# Minibinder design review: an Oceanospirillaceae transcriptional repressor

The target is a transcriptional repressor from an Oceanospirillaceae bacterium, possibly a single domain of it.

Target sequence: MKDAASLKLGRLLQLVRSIESELDIQSLSKAEKVLFTSIIDLFPDPHAAVSLTEILSHPDVESMPQATVYRCLRELQLKKLIRHEGSRGSGIYKLA

Starting binder sequence: SEMVRILKAAQRQLRKLPLTAVALKRRAALKVAEGEEEGTEEGAKFAREQRKEGRRLERIEKRIKNLQKEVKEFLEEVEEADAAAANN

Predicted structure:
Amino acid sequence: MKDAASLKLGRLLQLVRSIESELDIQSLSKAEKVLFTSIIDLFPDPHAAVSLTEILSHPDVESMPQATVYRCLRELQLKKLIRHEGSRGSGIYKLA
Amino acid sequence: SEMVRILKAAQRQLRKLPLTAVALKRRAALKVAEGEEEGTEEGAKFAREQRKEGRRLERIEKRIKNLQKEVKEFLEEVEEADAAAANN
Repeated sequence: MKDAASLKLGRLLQLVRSIESELDIQSLSKAEKVLFTSIIDLFPDPHAAVSLTEILSHPDVESMPQATVYRCLRELQLKKLIRHEGSRGSGIYKLA
Repeated sequence: SEMVRILKAAQRQLRKLPLTAVALKRRAALKVAEGEEEGTEEGAKFAREQRKEGRRLERIEKRIKNLQKEVKEFLEEVEEADAAAANN
């Protein structure tokens, strides 16, 4: 009985990891993956927007050099994973 | 309990995966449009590959939905068992 519950937990966790692997974006650098994952973490739903300030304040992004963050933001936009919203310089981003 | 903590962490992770899938689906749809607009055999082939990617992502979304349901149901079972044990 205890073993059955532990086996079910292990199976469910492995399915989560399998799905994560299937959604991995191999064209992204390590830094780009960290940034994208952090941006995803900030969205409450697919229609939301996040500010550059929110992105820069995310714990996993705070330690990144800002030049790296800006380069990775541009790459994520070029790769059509996020888009800049509104006027130039607004600092607002959405999912593509 | 430890199992409840782990299952709740899995629920949090599973809330994020649909958003990643949505982003990738939108990207695939944009790439389909780009390939078709090119008007070449190479563009048409590229568009077909991106439609296939879109279908793969839809299947993954269904798997996420099913897994979310399984995790929720199992978490409820574990929470009921913990509550029963606490009353004894």

All structures and binding outcomes here are computational predictions, not laboratory measurements.

## Round 1: L to F at position 67

On this prediction, changing L to F at position 67, in the binder's second helix, would make binding much weaker than in the parent, the best design so far. L67 rests against target L12, L15 and V16. The phenylalanine keeps L15 and reaches I19 but gives up the other two, while binder K16 loses its salt bridge to target D41. A rigid ring probably fits this hydrophobic patch less well than leucine, which stays.

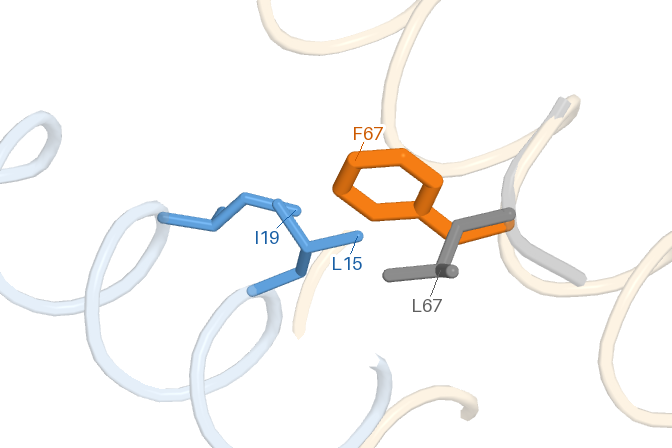
L to F at position 67 near target L15 and I19, with the old binder overlaid on the new pose, the old side chain gray, the new one orange and target residues blue. Each close-up shows one of several predicted models, with close polar atoms joined by dashes; some don't hold up in repeat predictions, and the text doesn't count them.

## Round 2: A to L at position 23

With A to L at position 23, in the first helix, the binder is predicted to underperform the parent. The alanine only grazes target F36, L81 and L95, whereas leucine packs against I40 and L95. However, binder L19, R26 and L30 lose contact with target P46, A96 and K80, respectively. The larger side chain may push its neighbors away from the surface. The edit is dropped.

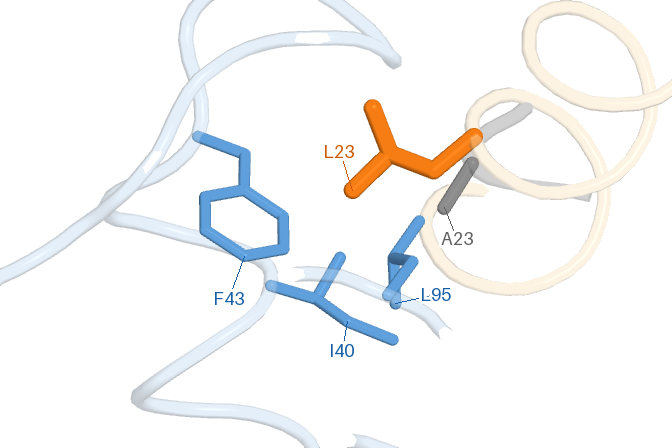
A to L at position 23 near target I40, F43 and L95, with the old binder overlaid on the new pose.

## Round 3: L to F at position 57

After changing L to F at position 57, in the second helix, the modelled binder holds the target more loosely than the parent does. The ring turns a glancing contact with target L23 into real packing, and binder I60 picks up target E22. The salt bridge from binder K16 to target D41 disappears, though, so the local gain may come at the cost of fit elsewhere. The parent is unchanged.

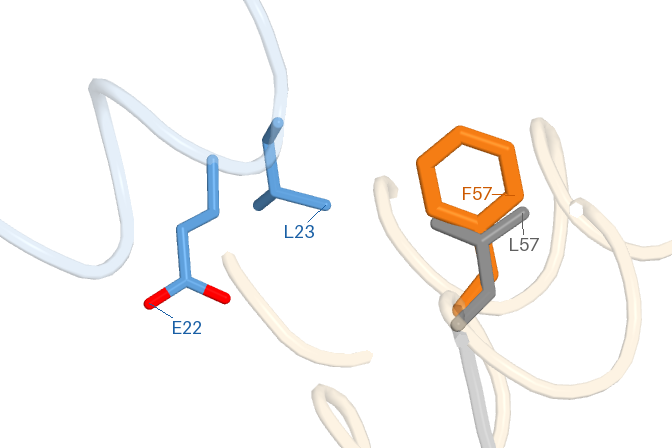
L to F at position 57 near target E22 and L23, with the old binder overlaid on the new pose.

## Round 4: A to L at position 10

Changing A to L at position 10, in the first helix, is predicted to weaken binding. Alanine hardly reaches target L13, while leucine meets L12, L13 and V16. In exchange, binder I6 loses target L13, binder F74 loses target L12, and binder R26 loses its hydrogen bond to the backbone of target P46. The new packing seems to displace existing contacts, and the edit is not kept.

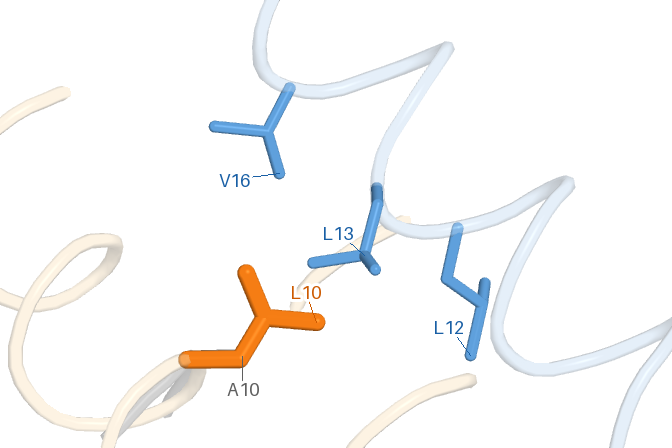
A to L at position 10 near target L12, L13 and V16, with the old binder overlaid on the new pose.

## Round 5: Q to R at position 13

With Q to R at position 13, in the first helix, the binder outperforms the parent in the prediction. Glutamine forms a hydrogen bond with target E20. Arginine makes a salt bridge to that same residue and also lies against target V16. Its positive tip and long aliphatic stem plausibly suit a spot where an acid adjoins a hydrophobic surface. This design becomes the parent.

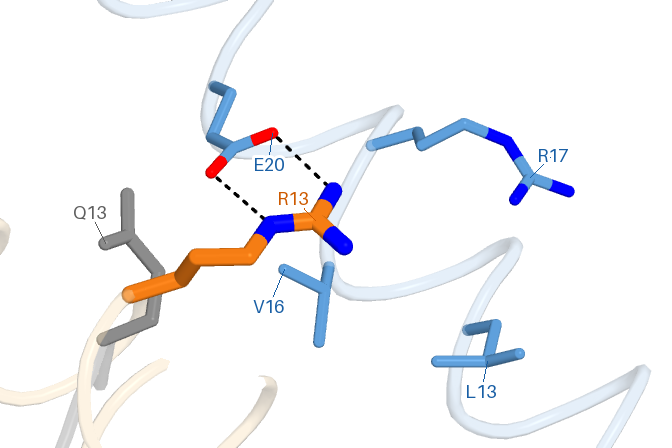
Q to R at position 13, shown with target L13, V16, R17 and E20.

## Round 6: I to V at position 60

After changing I to V at position 60, in the second helix, the binder is expected to hold on about as tightly as the parent. Valine preserves the isoleucine's contact with target L23 and also touches E22. Both side chains are hydrophobic and beta-branched, and the extra carbon of isoleucine appears dispensable here. With no clear gain, the parent keeps I60.

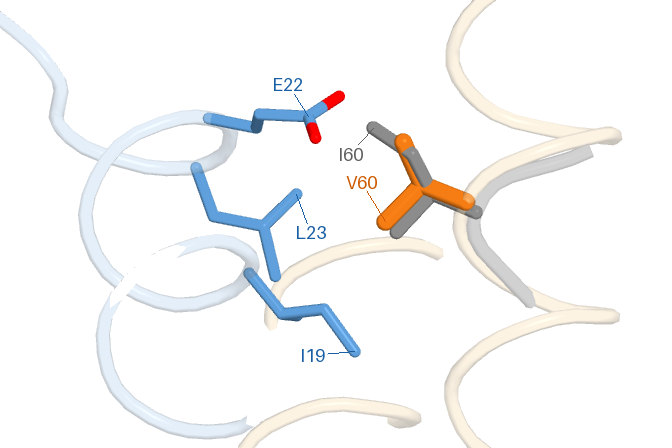
I to V at position 60, shown with target I19, E22 and L23.

## Round 7: F to T at position 74

On this prediction, changing F to T at position 74, in the second helix, would leave binding about the same. The ring covers target A5, K8, L9 and L12. Threonine reaches only K8 and L12, but it hydrogen-bonds to K8, which also gains a salt bridge from binder E77. These polar interactions may make up for the lost packing. F74 stays.

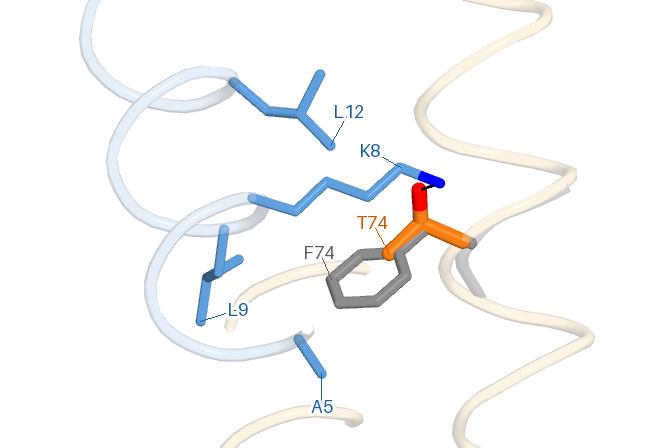
F to T at position 74, shown with target A5, K8, L9 and L12.

## Round 8: R to Q at position 27

With R to Q at position 27, in the first helix, the binder is computed to outperform the parent. The parent's arginine lies against target K80 and L81. Glutamine retains L81 and hydrogen-bonds to the backbone of target K79, while binder R15 gains a hydrogen bond to the backbone of target D41. Arginine makes the K79 bond in the starting model too, so the benefit may owe more to removing a positive charge beside two target lysines. The edit is carried forward.

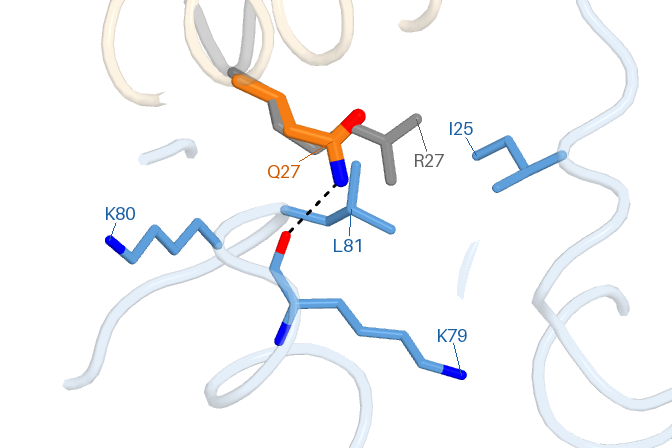
R to Q at position 27, shown with target I25, K79, K80 and L81.

## Round 9: R to M at position 13

After changing R to M at position 13, the binder's predicted hold is looser than the parent's. Methionine touches target V16 and E20 but cannot reproduce arginine's salt bridge. Binder R15 also loses its bond to the backbone of target D41, and binder V71 leaves target L12. Together with the glutamine comparison, this suggests that charge matters at position 13, beyond length or packing. R13 is retained.

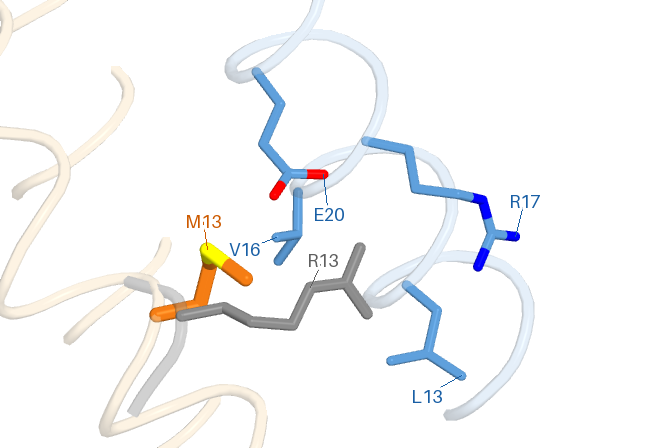
R to M at position 13, shown with target L13, V16, R17 and E20.

## Round 10: T to K at position 20

Changing T to K at position 20, in the first helix, would make little difference to predicted binding. Threonine contacts only target L23. Lysine keeps that contact, hydrogen-bonds to the L23 backbone and extends to target I25 and F36. The added contacts bring no clear benefit, perhaps because confining a flexible, charged side chain among hydrophobic residues has its own cost. T20 remains.

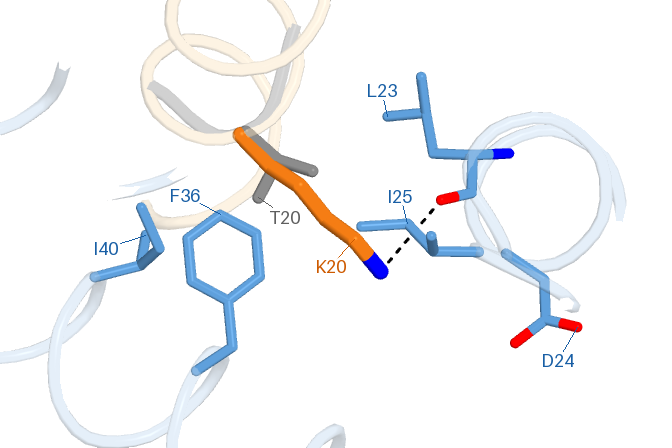
T to K at position 20, shown with target L23, D24, I25, F36 and I40.

## Round 11: I to Y at position 64

With I to Y at position 64, in the second helix, the modelled binder falls far short of the parent. Both residues pack against target I19. Around them, binder T20 loses target L23 and binder R15 loses its bond to the backbone of target D41, while binder V22 and R63 gain contacts with target P46 and S18, respectively. Such scattered changes suggest that the binder shifts to accommodate the ring. The edit is discarded.

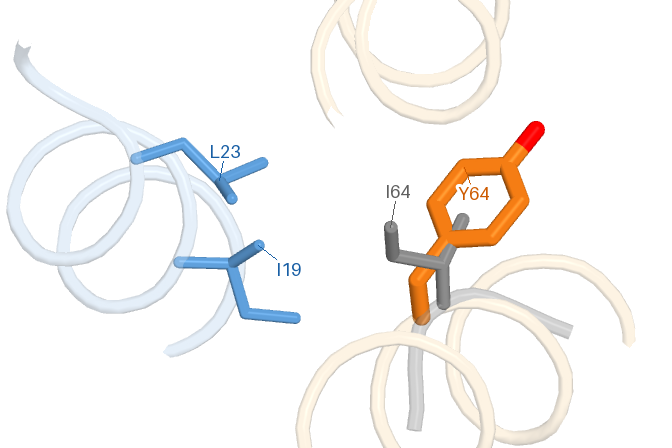
I to Y at position 64, shown with target I19 and L23.

## Round 12: A to L at position 23

After changing A to L at position 23, now on a parent carrying R13 and Q27, the binder is predicted to hold on more loosely. Alanine here touches target F36, and leucine adds L81 and A96. Binder Q27 gains a bond to the backbone of target K80 but loses L81, and binder T20 and L24 both lose target L23. As in round 2, leucine seems to gain contacts at its neighbors' expense. Alanine stays.

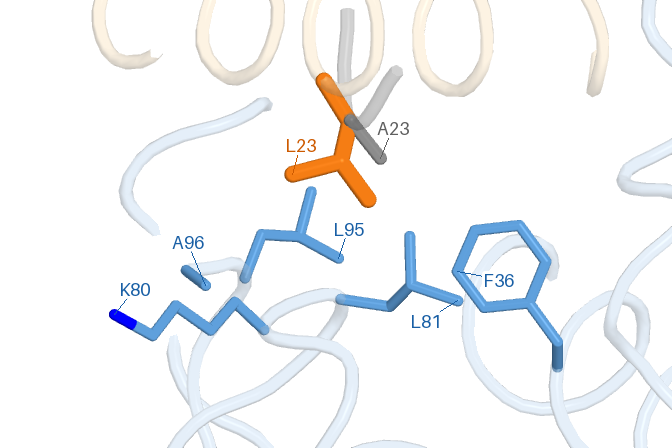
A to L at position 23, shown with target F36, K80, L81, L95 and A96.

## Round 13: L to I at position 30

On this prediction, changing L to I at position 30, in the first helix, would leave binding essentially unchanged. Each isomer rests against target K80, and no other contacts change. A lysine's flexible stem can probably accommodate either branching pattern. The parent keeps L30.

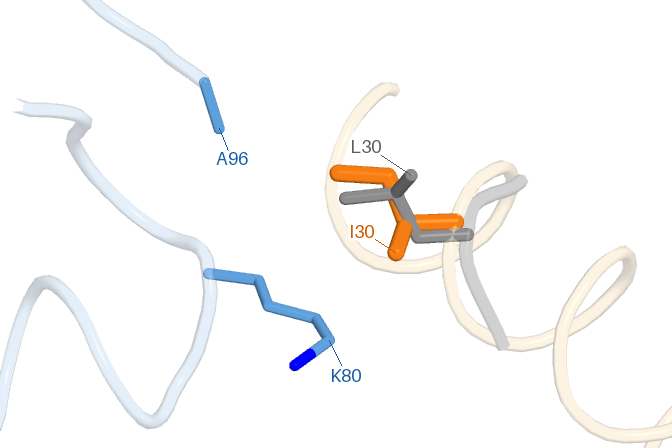
L to I at position 30, shown with target K80 and A96.

## Round 14: I to T at position 6

With I to T at position 6, early in the first helix, the binder roughly matches the parent in predicted binding. Threonine touches target L9 and L13 just as isoleucine does, although binder K16 loses contact with target I40. Threonine shares isoleucine's beta branch, which may be enough to preserve the fit despite its polar hydroxyl. The edit is not adopted.

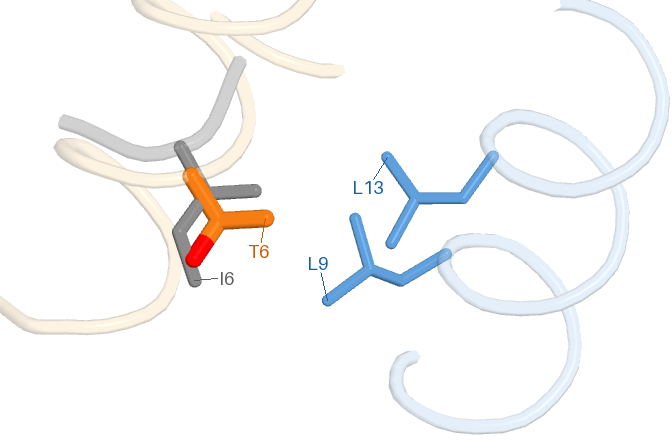
I to T at position 6, shown with target L9 and L13.

## Round 15: F to Y at position 74

After changing F to Y at position 74, the binder is expected to hold the target about as well as the parent does. Tyrosine keeps the packing against target K8, L9 and L12 and replaces the contact with A5 by a hydrogen bond to its backbone. Binder M3 loses target A5, and binder R15 loses its bond to the backbone of target D41. With threonine also tolerated, this position looks permissive. F74 is kept.

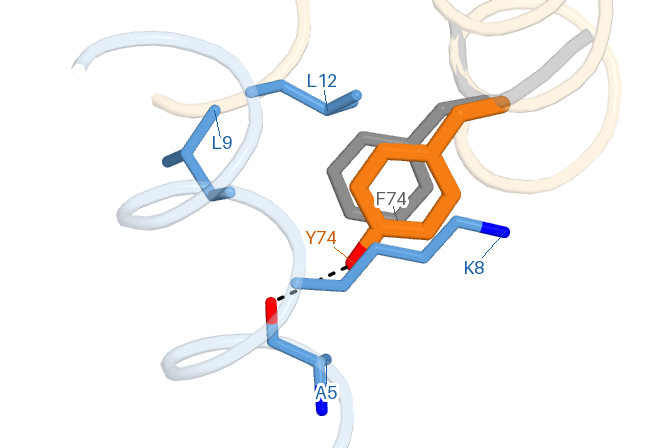
F to Y at position 74, shown with target A5, K8, L9 and L12.

## Round 16: I to F at position 64

Changing I to F at position 64 would greatly weaken predicted binding. The ring still meets target I19, but binder R15 loses both its salt bridge and its backbone hydrogen bond with target D41. Since phenylalanine lacks tyrosine's hydroxyl and also fares badly, ring size or shape is the likelier problem. I64 stays.

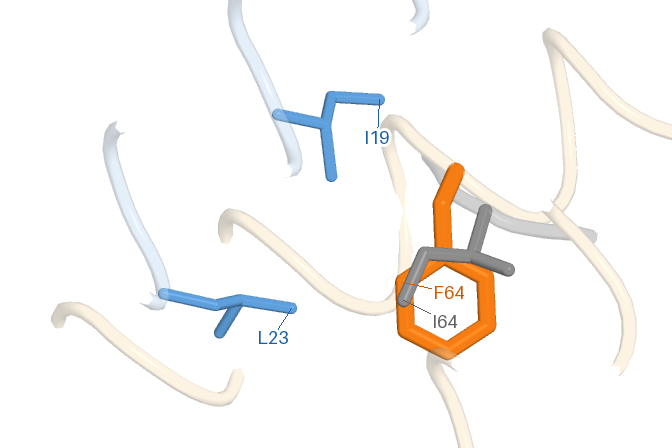
I to F at position 64, shown with target I19 and L23.

## Round 17: L to I at position 19

With L to I at position 19, in the first helix, the binder is predicted to outperform the parent. Both isomers contact target I40, F43, D45 and P46, so the visible differences lie nearby. Binder V22 gains target P46 and L95, and binder A23 gains L95, while binder K16 loses target I40. Moving the branch closer to the backbone may let this stretch of helix sit more snugly. This design becomes the parent.

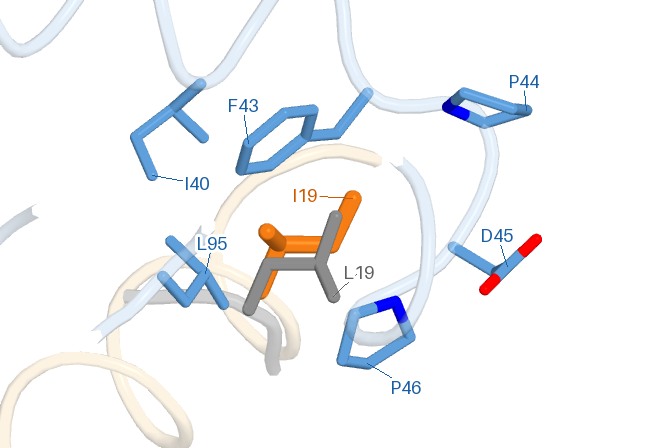
L to I at position 19, shown with target I40, F43, P44, D45, P46 and L95.

## Round 18: A to L at position 10

After changing A to L at position 10 on this updated parent, the modelled binder holds on about as tightly as before. Leucine again expands a marginal contact with target L13 to cover L12, L13 and V16. Binder L67 loses target L12, and binder E34 gains packing with target K80. The penalty of round 4 is absent, suggesting that the effect depends on the surrounding sequence, but leucine again seems to compete for surface already covered. A10 remains.

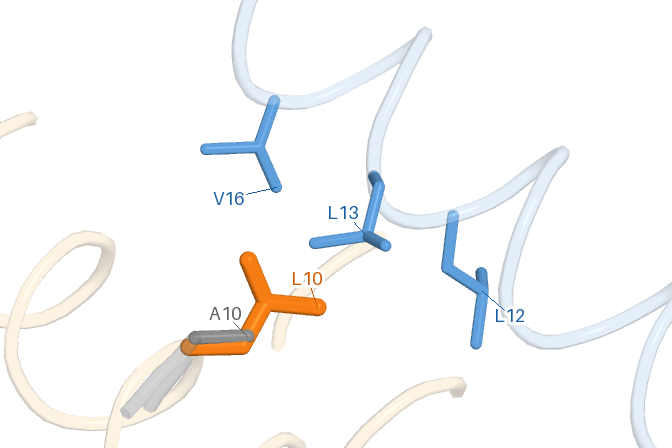
A to L at position 10, shown with target L12, L13 and V16.

## Round 19: I to W at position 64

On this prediction, changing I to W at position 64 would make binding far weaker. Despite its size, tryptophan only brushes target I19, against which isoleucine packs. Binder R15 loses its salt bridge to target D41 and its hydrogen bonds to the D41 and F43 backbones. A salt bridge from binder K16 to D41 and a contact from binder I60 to target E22 appear but do not compensate. As with the other rings, excess bulk is the likely cause, and the edit is dropped.

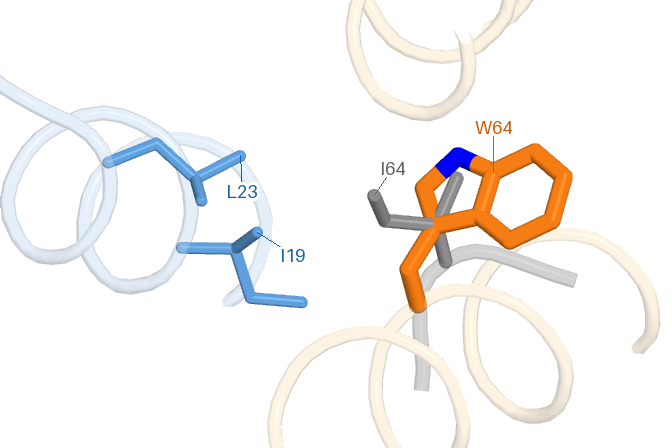
I to W at position 64, shown with target I19 and L23.

## The final design

The best design is the one from round 17, carrying Q to R at position 13, L to I at position 19 and R to Q at position 27. It is predicted to bind far better than the starting binder, and its interface is modelled with confidence.

Final binder sequence: SEMVRILKAAQRRLRKLPITAVALKRQAALKVAEGEEEGTEEGAKFAREQRKEGRRLERIEKRIKNLQKEVKEFLEEVEEADAAAANN

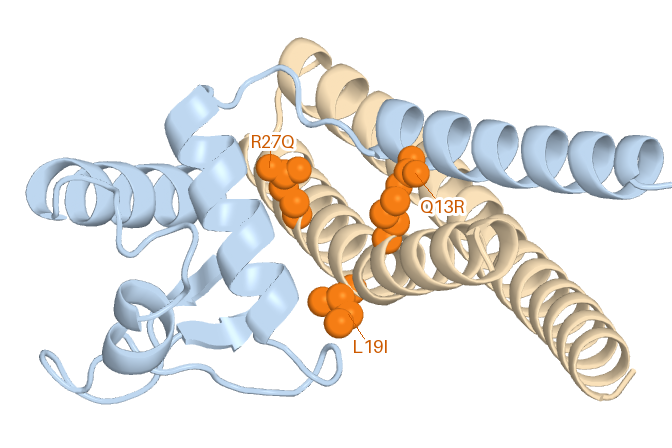
The whole final complex, with the target pale blue, the binder pale orange and the side chains that differ from the start as orange spheres.

## What this target wants from a binder

The predictions favor aliphatic side chains along the helical face formed by target L9, L12, L15, V16, I19 and L23. Binder L14, L17, I64, L67 and V71 cover much of it. Keep I64 and L67, since every aromatic replacement tried at these positions carries a large predicted penalty. Phenylalanine is also disfavored at binder position 57.

A second patch, around target F36, I40, F43, P46 and L95, is met by binder I19, V22 and A23. The predictions prefer isoleucine to leucine at position 19, and alanine to leucine at position 23.

Among polar contacts, they favor arginine at binder position 13, facing target E20, and neutral glutamine at position 27, beside target K79 and K80. Binder R15 engages target D41 in the final model, though no edit tests it directly.

Binder positions 6, 20, 30, 60 and 74 tolerate the substitutions tried without clear gain, and leucine at position 10 is neutral at best. Avoid adding bulk simply to make more contacts, because the predictions reward matched charge and a shape that lets neighboring residues stay against the target.